This site poses a problem of mixed chemistry. The target, a peptidase from Candidatus Bathyarchaeota, offers a surface built mostly from strands, where the basic residues K29, K33 and R59 lie among the acidic E34, D63 and E68. Between the charges are greasy or aromatic patches: Y31, F61, I66, L149 and V150. A binder has to answer each charge with its opposite and still fill the nonpolar ground.

MYGKKASKWLYLRKHLIRIYSAYEVFQVKVYIKEEICQGILDFFKHIHPKEGILLLRGRKFKDGIIIEEVVIPPKALHGEGFSSFPIYMLPVDFSIVGLAHSHPSGALNPSPQDLNNFYGKIMMIACPPYTYKTLAFFSKKGEKIEYSLV

The binder is a nanobody, which reaches its target mainly through three loops, CDR1, CDR2 and CDR3. Residues are numbered sequentially along each chain, not by an antibody scheme. The structures and the binding outcomes described here are all computed, not measured. The model could not place the starting design confidently, so its first contacts are uncertain.

Starting binder: QVQLQESGGGLVQAGGSLRLSCTASGRTFSIKRLGWFRQAPGKDREFVAAILWDIDYSDNAGSVKGRFTISRDNAKNTVYLQMNSLKPEDTAVYYCAAGLSTRFRREEEYSYWGQGTQVTVSS

Here is the predicted structure of the unmutated complex.
Amino acid sequence: MYGKKASKWLYLRKHLIRIYSAYEVFQVKVYIKEEICQGILDFFKHIHPKEGILLLRGRKFKDGIIIEEVVIPPKALHGEGFSSFPIYMLPVDFSIVGLAHSHPSGALNPSPQDLNNFYGKIMMIACPPYTYKTLAFFSKKGEKIEYSLV
Amino acid sequence: QVQLQESGGGLVQAGGSLRLSCTASGRTFSIKRLGWFRQAPGKDREFVAAILWDIDYSDNAGSVKGRFTISRDNAKNTVYLQMNSLKPEDTAVYYCAAGLSTRFRREEEYSYWGQGTQVTVSS
């Protein structure tokens, strides 16, 4: 009796592991150059408590992206924060893999309004004190994405 | 746990080319990157090039940029260093190294090292 239930549970567990593994294979892996990541954090720290917005330039691979460069948008494109940033006015540039913005309030998760203003493959958020421990990457669905420095 | 075997070194005239190979064996599933370092007599070991295991992203030292190309063949657990336009100052022992992190340039971040292969570029 116990072995029969354990076999069904083991089958379901193996099936779920297979689904999770397939999902993990399709999940975007994020790589960022260490000097670029530090530059983003330094920029957000410098302009604090103003909300900062940066374009992330890089390359896309089958199973991931690499962030190699940051572009500061013109001040004329900045509004009163990220949720009002006019992503529609950005030129079409396939090298832009996502946007980064800061949350001076300290919240590391994206708001629903932030997600409505999602651009590219990933969203990067950093908050005070602007260290590697207070930044994160998110998918369009607001799910946290693991990242690696290079 | 991980063994690295270099091959392809030798003597070559300036302006010539060599291709180094490094094959990883053992518990290779944990490797995040492979790279090449070199050490000339009386000098500190220096970074040459490295490549990530999971994506086709690589970096080269400035002194070899445009002349050396690193590539990988994951099916063979092998990385290659194609060295073109060789100069006498490229003479060194070349070491293959493997790391468990993705950071390229710091030799202390590499956990496994090959025995080295001599490259000698004559004028």

### Mutant 1: F104L

When F104L was applied to the starting design, contact with the target was predicted to strengthen, and this mutant became the current lead. Position 104 is in CDR3. F104 had no reliable placement to compare with, while L104 only grazed the target's V150. So slight a contact does not explain the gain.

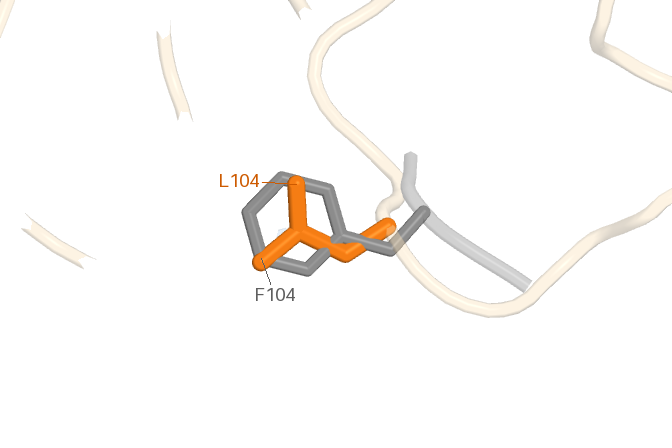
Close-up of F104L, with the old side chain in gray and the new one in orange; no target residue (these would be blue) is close enough to be drawn. The close-ups each come from a single predicted structure, whose polar contacts are dashed; the text goes by what most predictions agree on, which may be fewer bonds.

### Mutant 2: T102Y

With T102Y in the binder, binding was predicted to go down sharply, so the current lead stayed. In CDR3, the T102 side chain hydrogen-bonded to the backbone of the target's L149 and rested against S148. The model gave Y102 no reliable placement. Tyrosine carries its hydroxyl at the end of a much larger side chain, so it may not have been able to replace that bond.

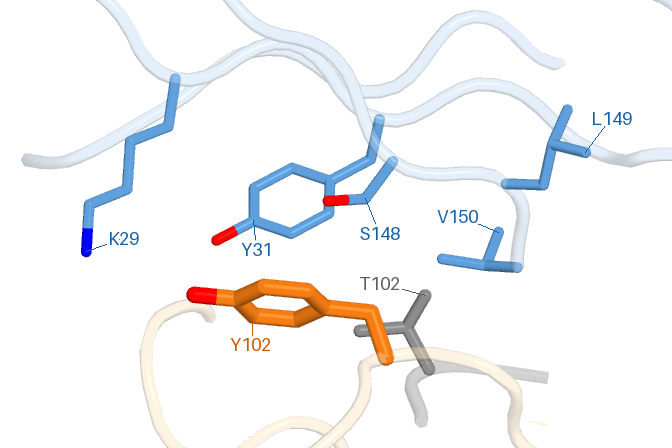
Close-up of T102Y near target residues K29, Y31, S148, L149 and V150.

### Mutant 3: D54E/D56G/R103K/R105Y

The predicted consequence of D54E/D56G/R103K/R105Y for complex formation with the target was a gain, and all four mutations were carried forward. In CDR2, E54 kept D54's salt bridge with K29 and added a hydrogen bond to Y31, while G56 gave up most of D56's contact with F61. In CDR3, K103 formed a salt bridge with E34 and touched L149 and V150, and Y105 settled against V150, where R105 had made no steady contact. New contacts also appeared from the binder's I55, Y57 and D59. Better charge pairing may have helped, but the four mutations cannot be credited separately.

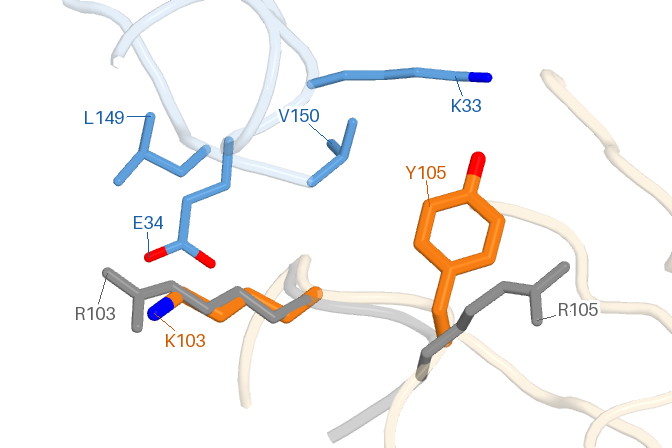
Close-up of R103K and R105Y near target residues K33, E34, L149 and V150.

### Mutant 4: L52G/E54Y/T102M

L52G/E54Y/T102M probably left the binder binding the target much less tightly, by the model's estimate, and it was set aside. In the current lead, L52 lay against Y31, E54 paired with K29, and T102 held the L149 backbone. None of the replacements had a reliable placement. Glycine has no side chain to cover Y31 and tyrosine no charge to offer K29, but the trial cannot say which mutation did the damage.

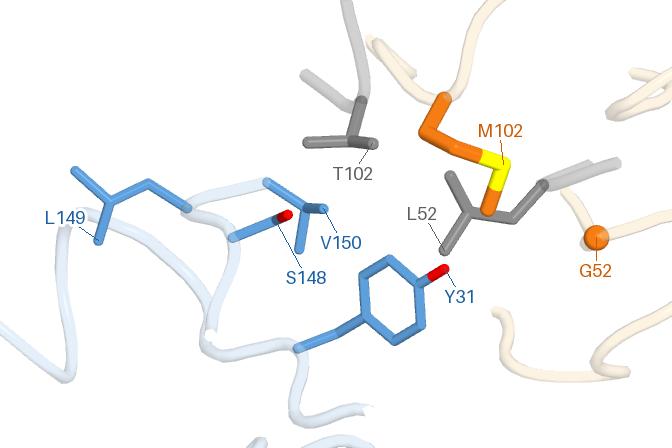
Close-up of T102M and L52G near target residues Y31, S148, L149 and V150.

### Mutant 5: Y105E

On the matter of Y105E, predicted binding suffered, and the current lead stayed. Y105 had packed against V150; E105 made no steady contact, and the neighboring K103 lost its packing on L149. A charged glutamate is probably a poor partner for a nonpolar valine.

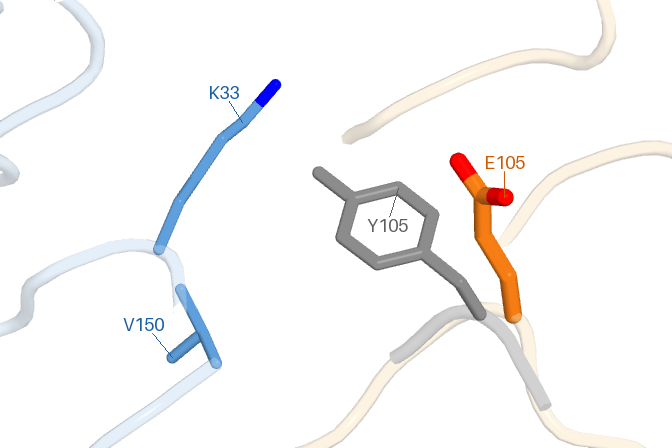
Close-up of Y105E near target residues K33 and V150.

### Mutant 6: E54Y/I55V/G56Y/Y57I

As long as E54Y/I55V/G56Y/Y57I was included, the binder was expected to underperform the current lead by a wide margin. These four neighbors in CDR2 did much of the work: E54 paired with K29, I55 packed against Y31, F61 and D63, and Y57 covered R59, F61 and I66 while hydrogen-bonding to E68. Only G56 had little contact. The mutant had no reliable placement. Losing polar partners for K29 and E68 may have contributed, though the mutations were not separated.

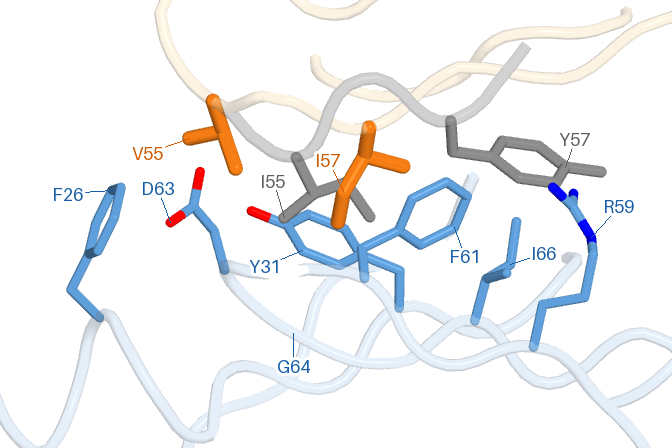
Close-up of Y57I and I55V near target residues F26, Y31, R59, F61, D63, G64 and I66.

### Mutant 7: T102M

When T102M was applied by itself, contact with the target was predicted to weaken markedly, and the current lead stayed. M102 still packed against Y31 and S148, as T102 had, but the hydrogen bond to the L149 backbone was gone. Methionine lacks a hydroxyl, which probably accounts for that loss. Elsewhere, E54 lost its hydrogen bond to Y31, and I55 its packing on D63.

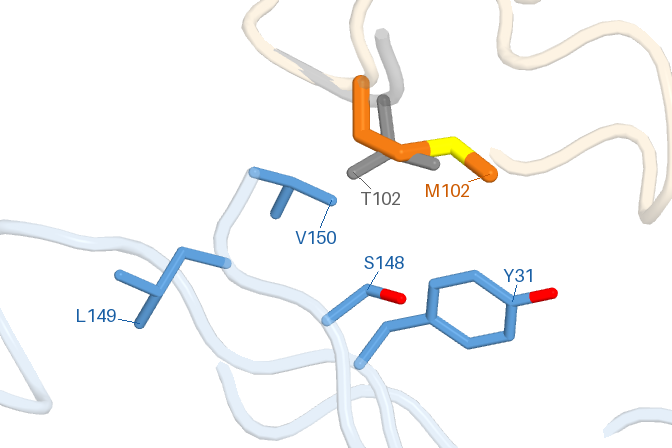
Close-up of T102M near target residues Y31, S148, L149 and V150.

### Mutant 8: L52I

With L52I in the binder, binding was predicted to go down, and the mutation was not kept. I52 stayed against Y31 and also reached V150, but Y105 lost its own packing on V150. The differently branched side chain may have disturbed how the loops shared that valine, though these contacts alone do not settle the matter.

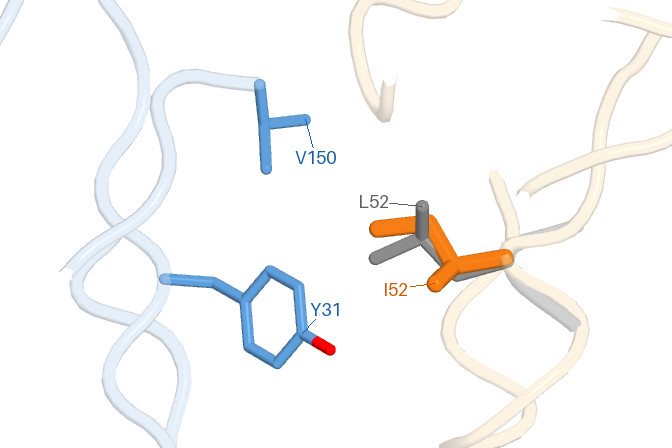
Close-up of L52I near target residues Y31 and V150.

### Mutant 9: Y57F/K103R/L104V

The predicted consequence of Y57F/K103R/L104V for complex formation with the target was a large loss. F57 kept the packing on R59, F61 and I66 but not the hydrogen bond to E68, since phenylalanine has no hydroxyl. R103 preserved all of K103's contacts, including the salt bridge with E34, while the smaller V104 only skimmed V150. R106 even gained a salt bridge with E34, but D59 came close to the like-charged E68 and I55 lost its packing on D63. The separate contributions remain unknown.

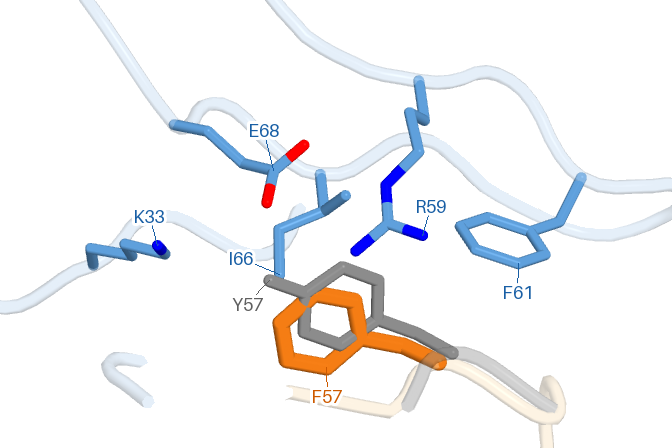
Close-up of Y57F near target residues K33, R59, F61, I66 and E68.

### Mutant 10: S58T

S58T probably left the binder binding the target more tightly, in the model's view, and it became the current lead. S58, in CDR2, had scarcely met R59; at T58, the binder's backbone hydrogen-bonded to that residue. The new side chain does not itself make the bond, so the contacts do not show why threonine should favor it.

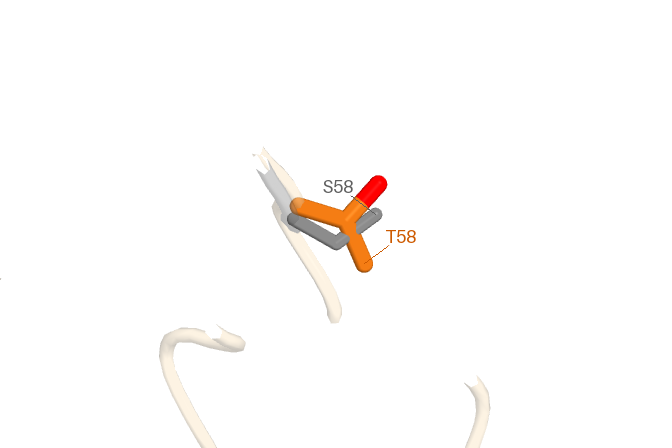
Close-up of S58T; no target residue is close enough to be drawn.

### Mutant 11: L52F/G56N/T102D/K103Y

On the matter of L52F/G56N/T102D/K103Y, predicted binding suffered badly. F52 and N56 touched the same residues as before. D102 hydrogen-bonded to S148 but no longer to the L149 backbone. Y103 packed on E34 and L149 without the salt bridge, as expected of an uncharged side chain, and E54 lost its salt bridge with K29. The combination hides each mutation's share.

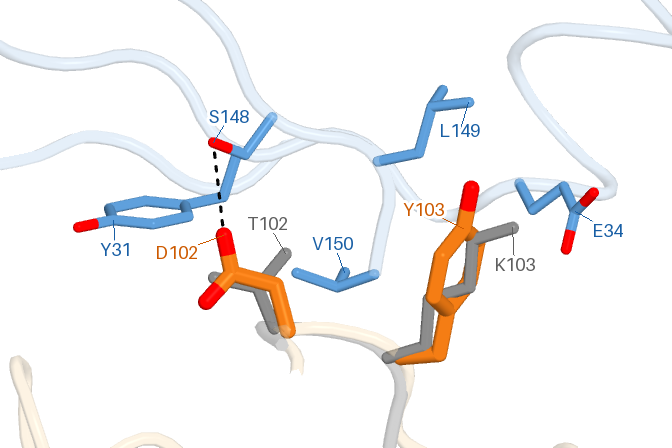
Close-up of T102D and K103Y near target residues Y31, E34, S148, L149 and V150.

### Mutant 12: E54R/K103I/R106Y

As long as E54R/K103I/R106Y was included, the binder was expected to fall far behind the current lead. R54 only brushed Q27, K29, Y31 and D63, and I103 kept its packing on L149 and V150 but lost the salt bridge with E34. Y106 touched E34 as lightly as R106 had. A positive arginine is likely to be repelled by K29, although this trial does not isolate that effect.

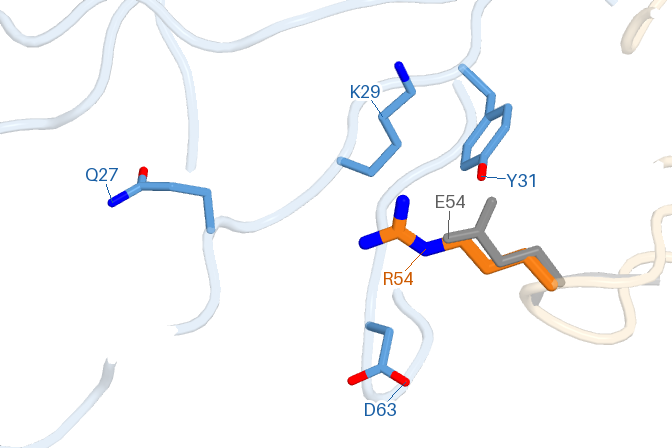
Close-up of E54R near target residues Q27, K29, Y31 and D63.

### Mutant 13: L34M

When L34M was applied, contact with the target was predicted to persist essentially unchanged, and the current lead stayed. Position 34 is in CDR1, and neither side chain made steady contact with the target. Swapping one nonpolar residue for another there probably asks little of the interface.

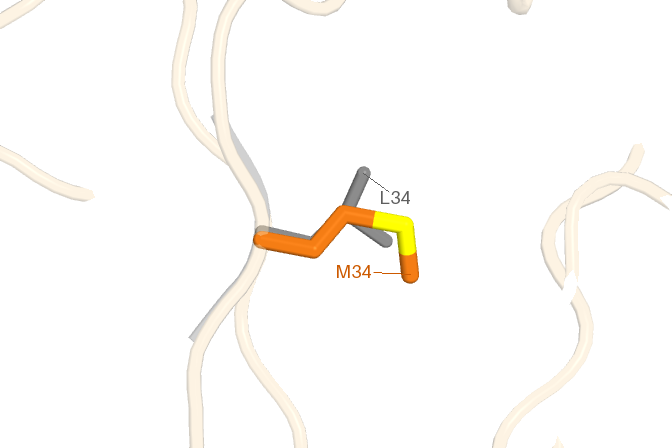
Close-up of L34M; no target residue is close enough to be drawn.

### Mutant 14: Y57F/K103G/L104K/Y105E

With Y57F/K103G/L104K/Y105E in the binder, binding was predicted to go down sharply. The current lead used Y57 on E68 and its neighbors, K103 on E34, and L104 and Y105 on V150. None of the new residues had a reliable placement. K104 and E105 would bring charge to a nonpolar valine, a plausible handicap, but the four effects cannot be separated.

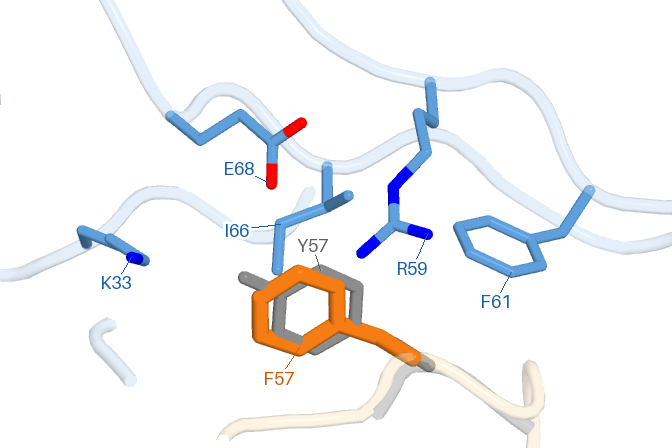
Close-up of Y57F near target residues K33, R59, F61, I66 and E68.

### Mutant 15: Y57F/D59Y/T102N

The predicted consequence of Y57F/D59Y/T102N for complex formation with the target was again a large loss. Before the change, Y57 hydrogen-bonded to E68, D59 formed a salt bridge with K33, and T102 held the L149 backbone. The mutant had no reliable placement. Uncharged Y59 could not have kept the salt bridge, but its share of the loss is unknown.

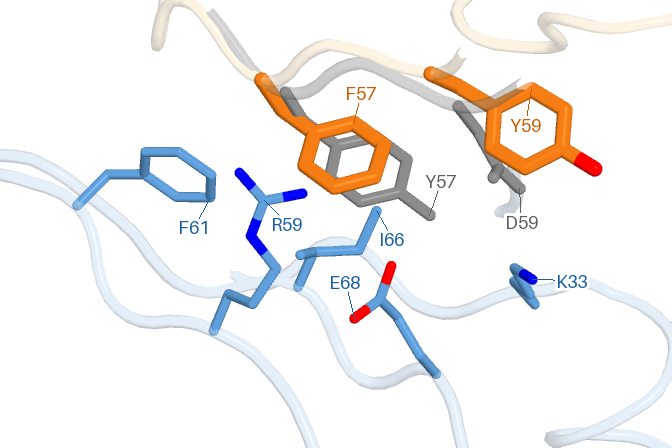
Close-up of Y57F and D59Y near target residues K33, R59, F61, I66 and E68.

### Mutant 16: R33A/L34M/S111D

R33A/L34M/S111D probably left the binder binding the target more tightly, according to the model, and all three mutations entered the current lead. Positions 33 and 34 are in CDR1 and 111 is in CDR3; none made steady contact before or after. K103 gained packing on E34, while E109 came close to that same residue with an unhelpful like charge. These contacts do not explain the gain. L34M had made almost no difference alone, but the other two were never tested separately.

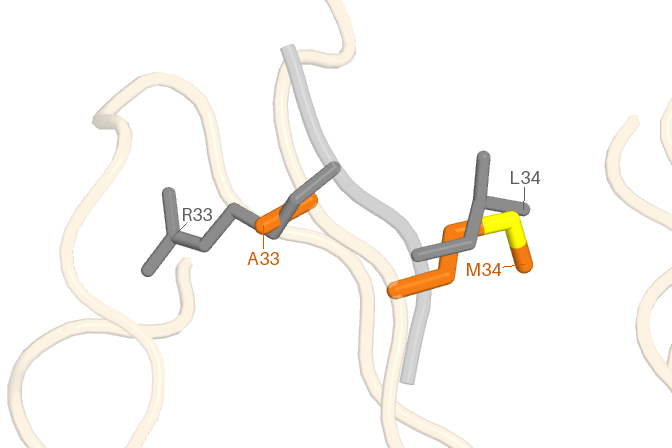
Close-up of R33A and L34M; no target residue is close enough to be drawn.

### Mutant 17: Y57F/D59N/L104V/Y105N

On the matter of Y57F/D59N/L104V/Y105N, predicted binding suffered heavily, and the current lead stayed. F57 kept its packing but lost the hydrogen bond to E68. N59, V104 and N105 made no steady contact, ending the salt bridge with K33 and the packing on K33 and V150. The T58 backbone bond to R59 disappeared too. Neutral asparagine cannot replace aspartate's charge, though that is only one of several possible causes.

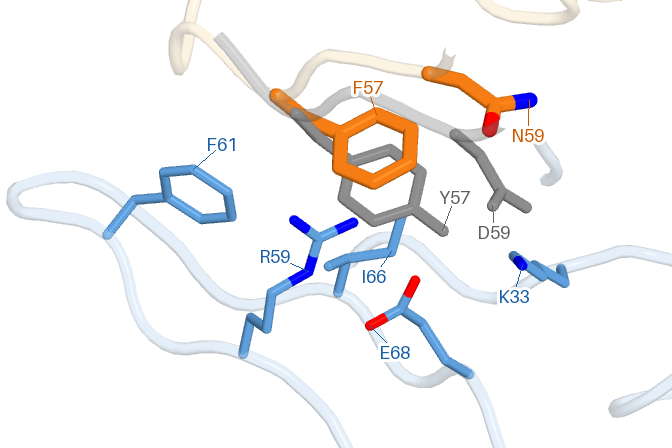
Close-up of Y57F and D59N near target residues K33, R59, F61, I66 and E68.

### Mutant 18: D59Q

As long as D59Q was included, the binder was expected to underperform the current lead. D59 had formed a salt bridge with K33; Q59 merely brushed K33 and E68. K103 also lost its packing on E34, and Y105 its packing on K33 and V150. Glutamine is polar but uncharged, which probably explains the missing salt bridge.

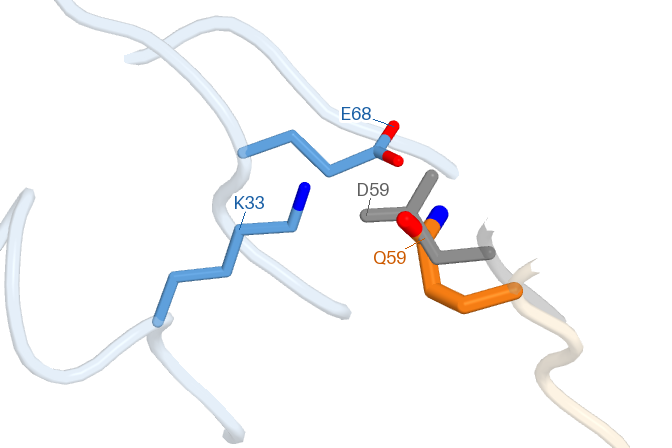
Close-up of D59Q near target residues K33 and E68.

### What this target wants from a binder

The mutant carrying R33A/L34M/S111D remained the best. It combined those mutations with F104L, D54E/D56G/R103K/R105Y and S58T, was predicted to bind far better than the starting design, and had a confidently modelled interface.

Final binder: QVQLQESGGGLVQAGGSLRLSCTASGRTFSIKAMGWFRQAPGKDREFVAAILWEIGYTDNAGSVKGRFTISRDNAKNTVYLQMNSLKPEDTAVYYCAAGLSTKLYREEEYDYWGQGTQVTVSS

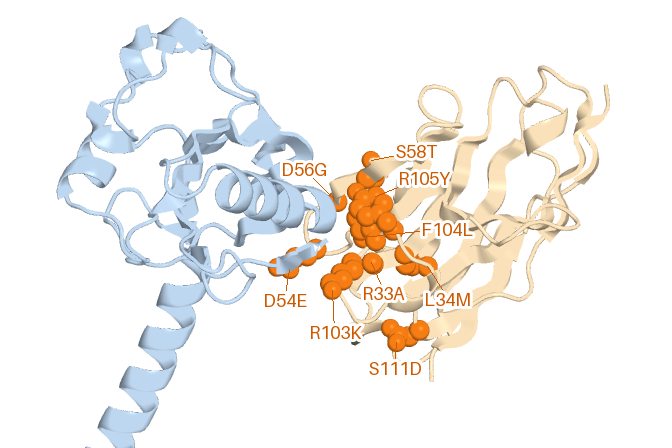
The whole final complex, with the target in pale blue, the binder in pale orange and the side chains that differ from the start as orange spheres.

The predictions favor a binder that matches charge with charge. At 59 they favor aspartate facing K33, since glutamine alone was costly. An acid at 54 suits K29, and a lysine at 103 suits E34; replacements at both fared badly, but only in combinations, and arginine at 103 kept the salt bridge.

Threonine at 102 has the clearest support: tyrosine and methionine each cost a great deal alone, and methionine kept the packing while losing the bond to the L149 backbone. Tyrosine at 57 appears valuable for joining aromatic packing with a hydrogen bond to E68, though it was never tested alone.

Around Y31 and V150, the predictions favor leucine at 52 over isoleucine, leucine at 104 over phenylalanine, and tyrosine at 105 over glutamate. Isoleucine at 55 fills the space by Y31 and F61, but its one replacement came in a group. Threonine at 58 was better than serine, for reasons the contacts leave open.

What to avoid, then, is a neutral residue where a salt bridge is needed, a charge set against V150, or the loss of the hydrogen bond at 102. Positions away from the interface deserve attention too, since changes at 33, 34 and 111 together brought a predicted gain without touching the target.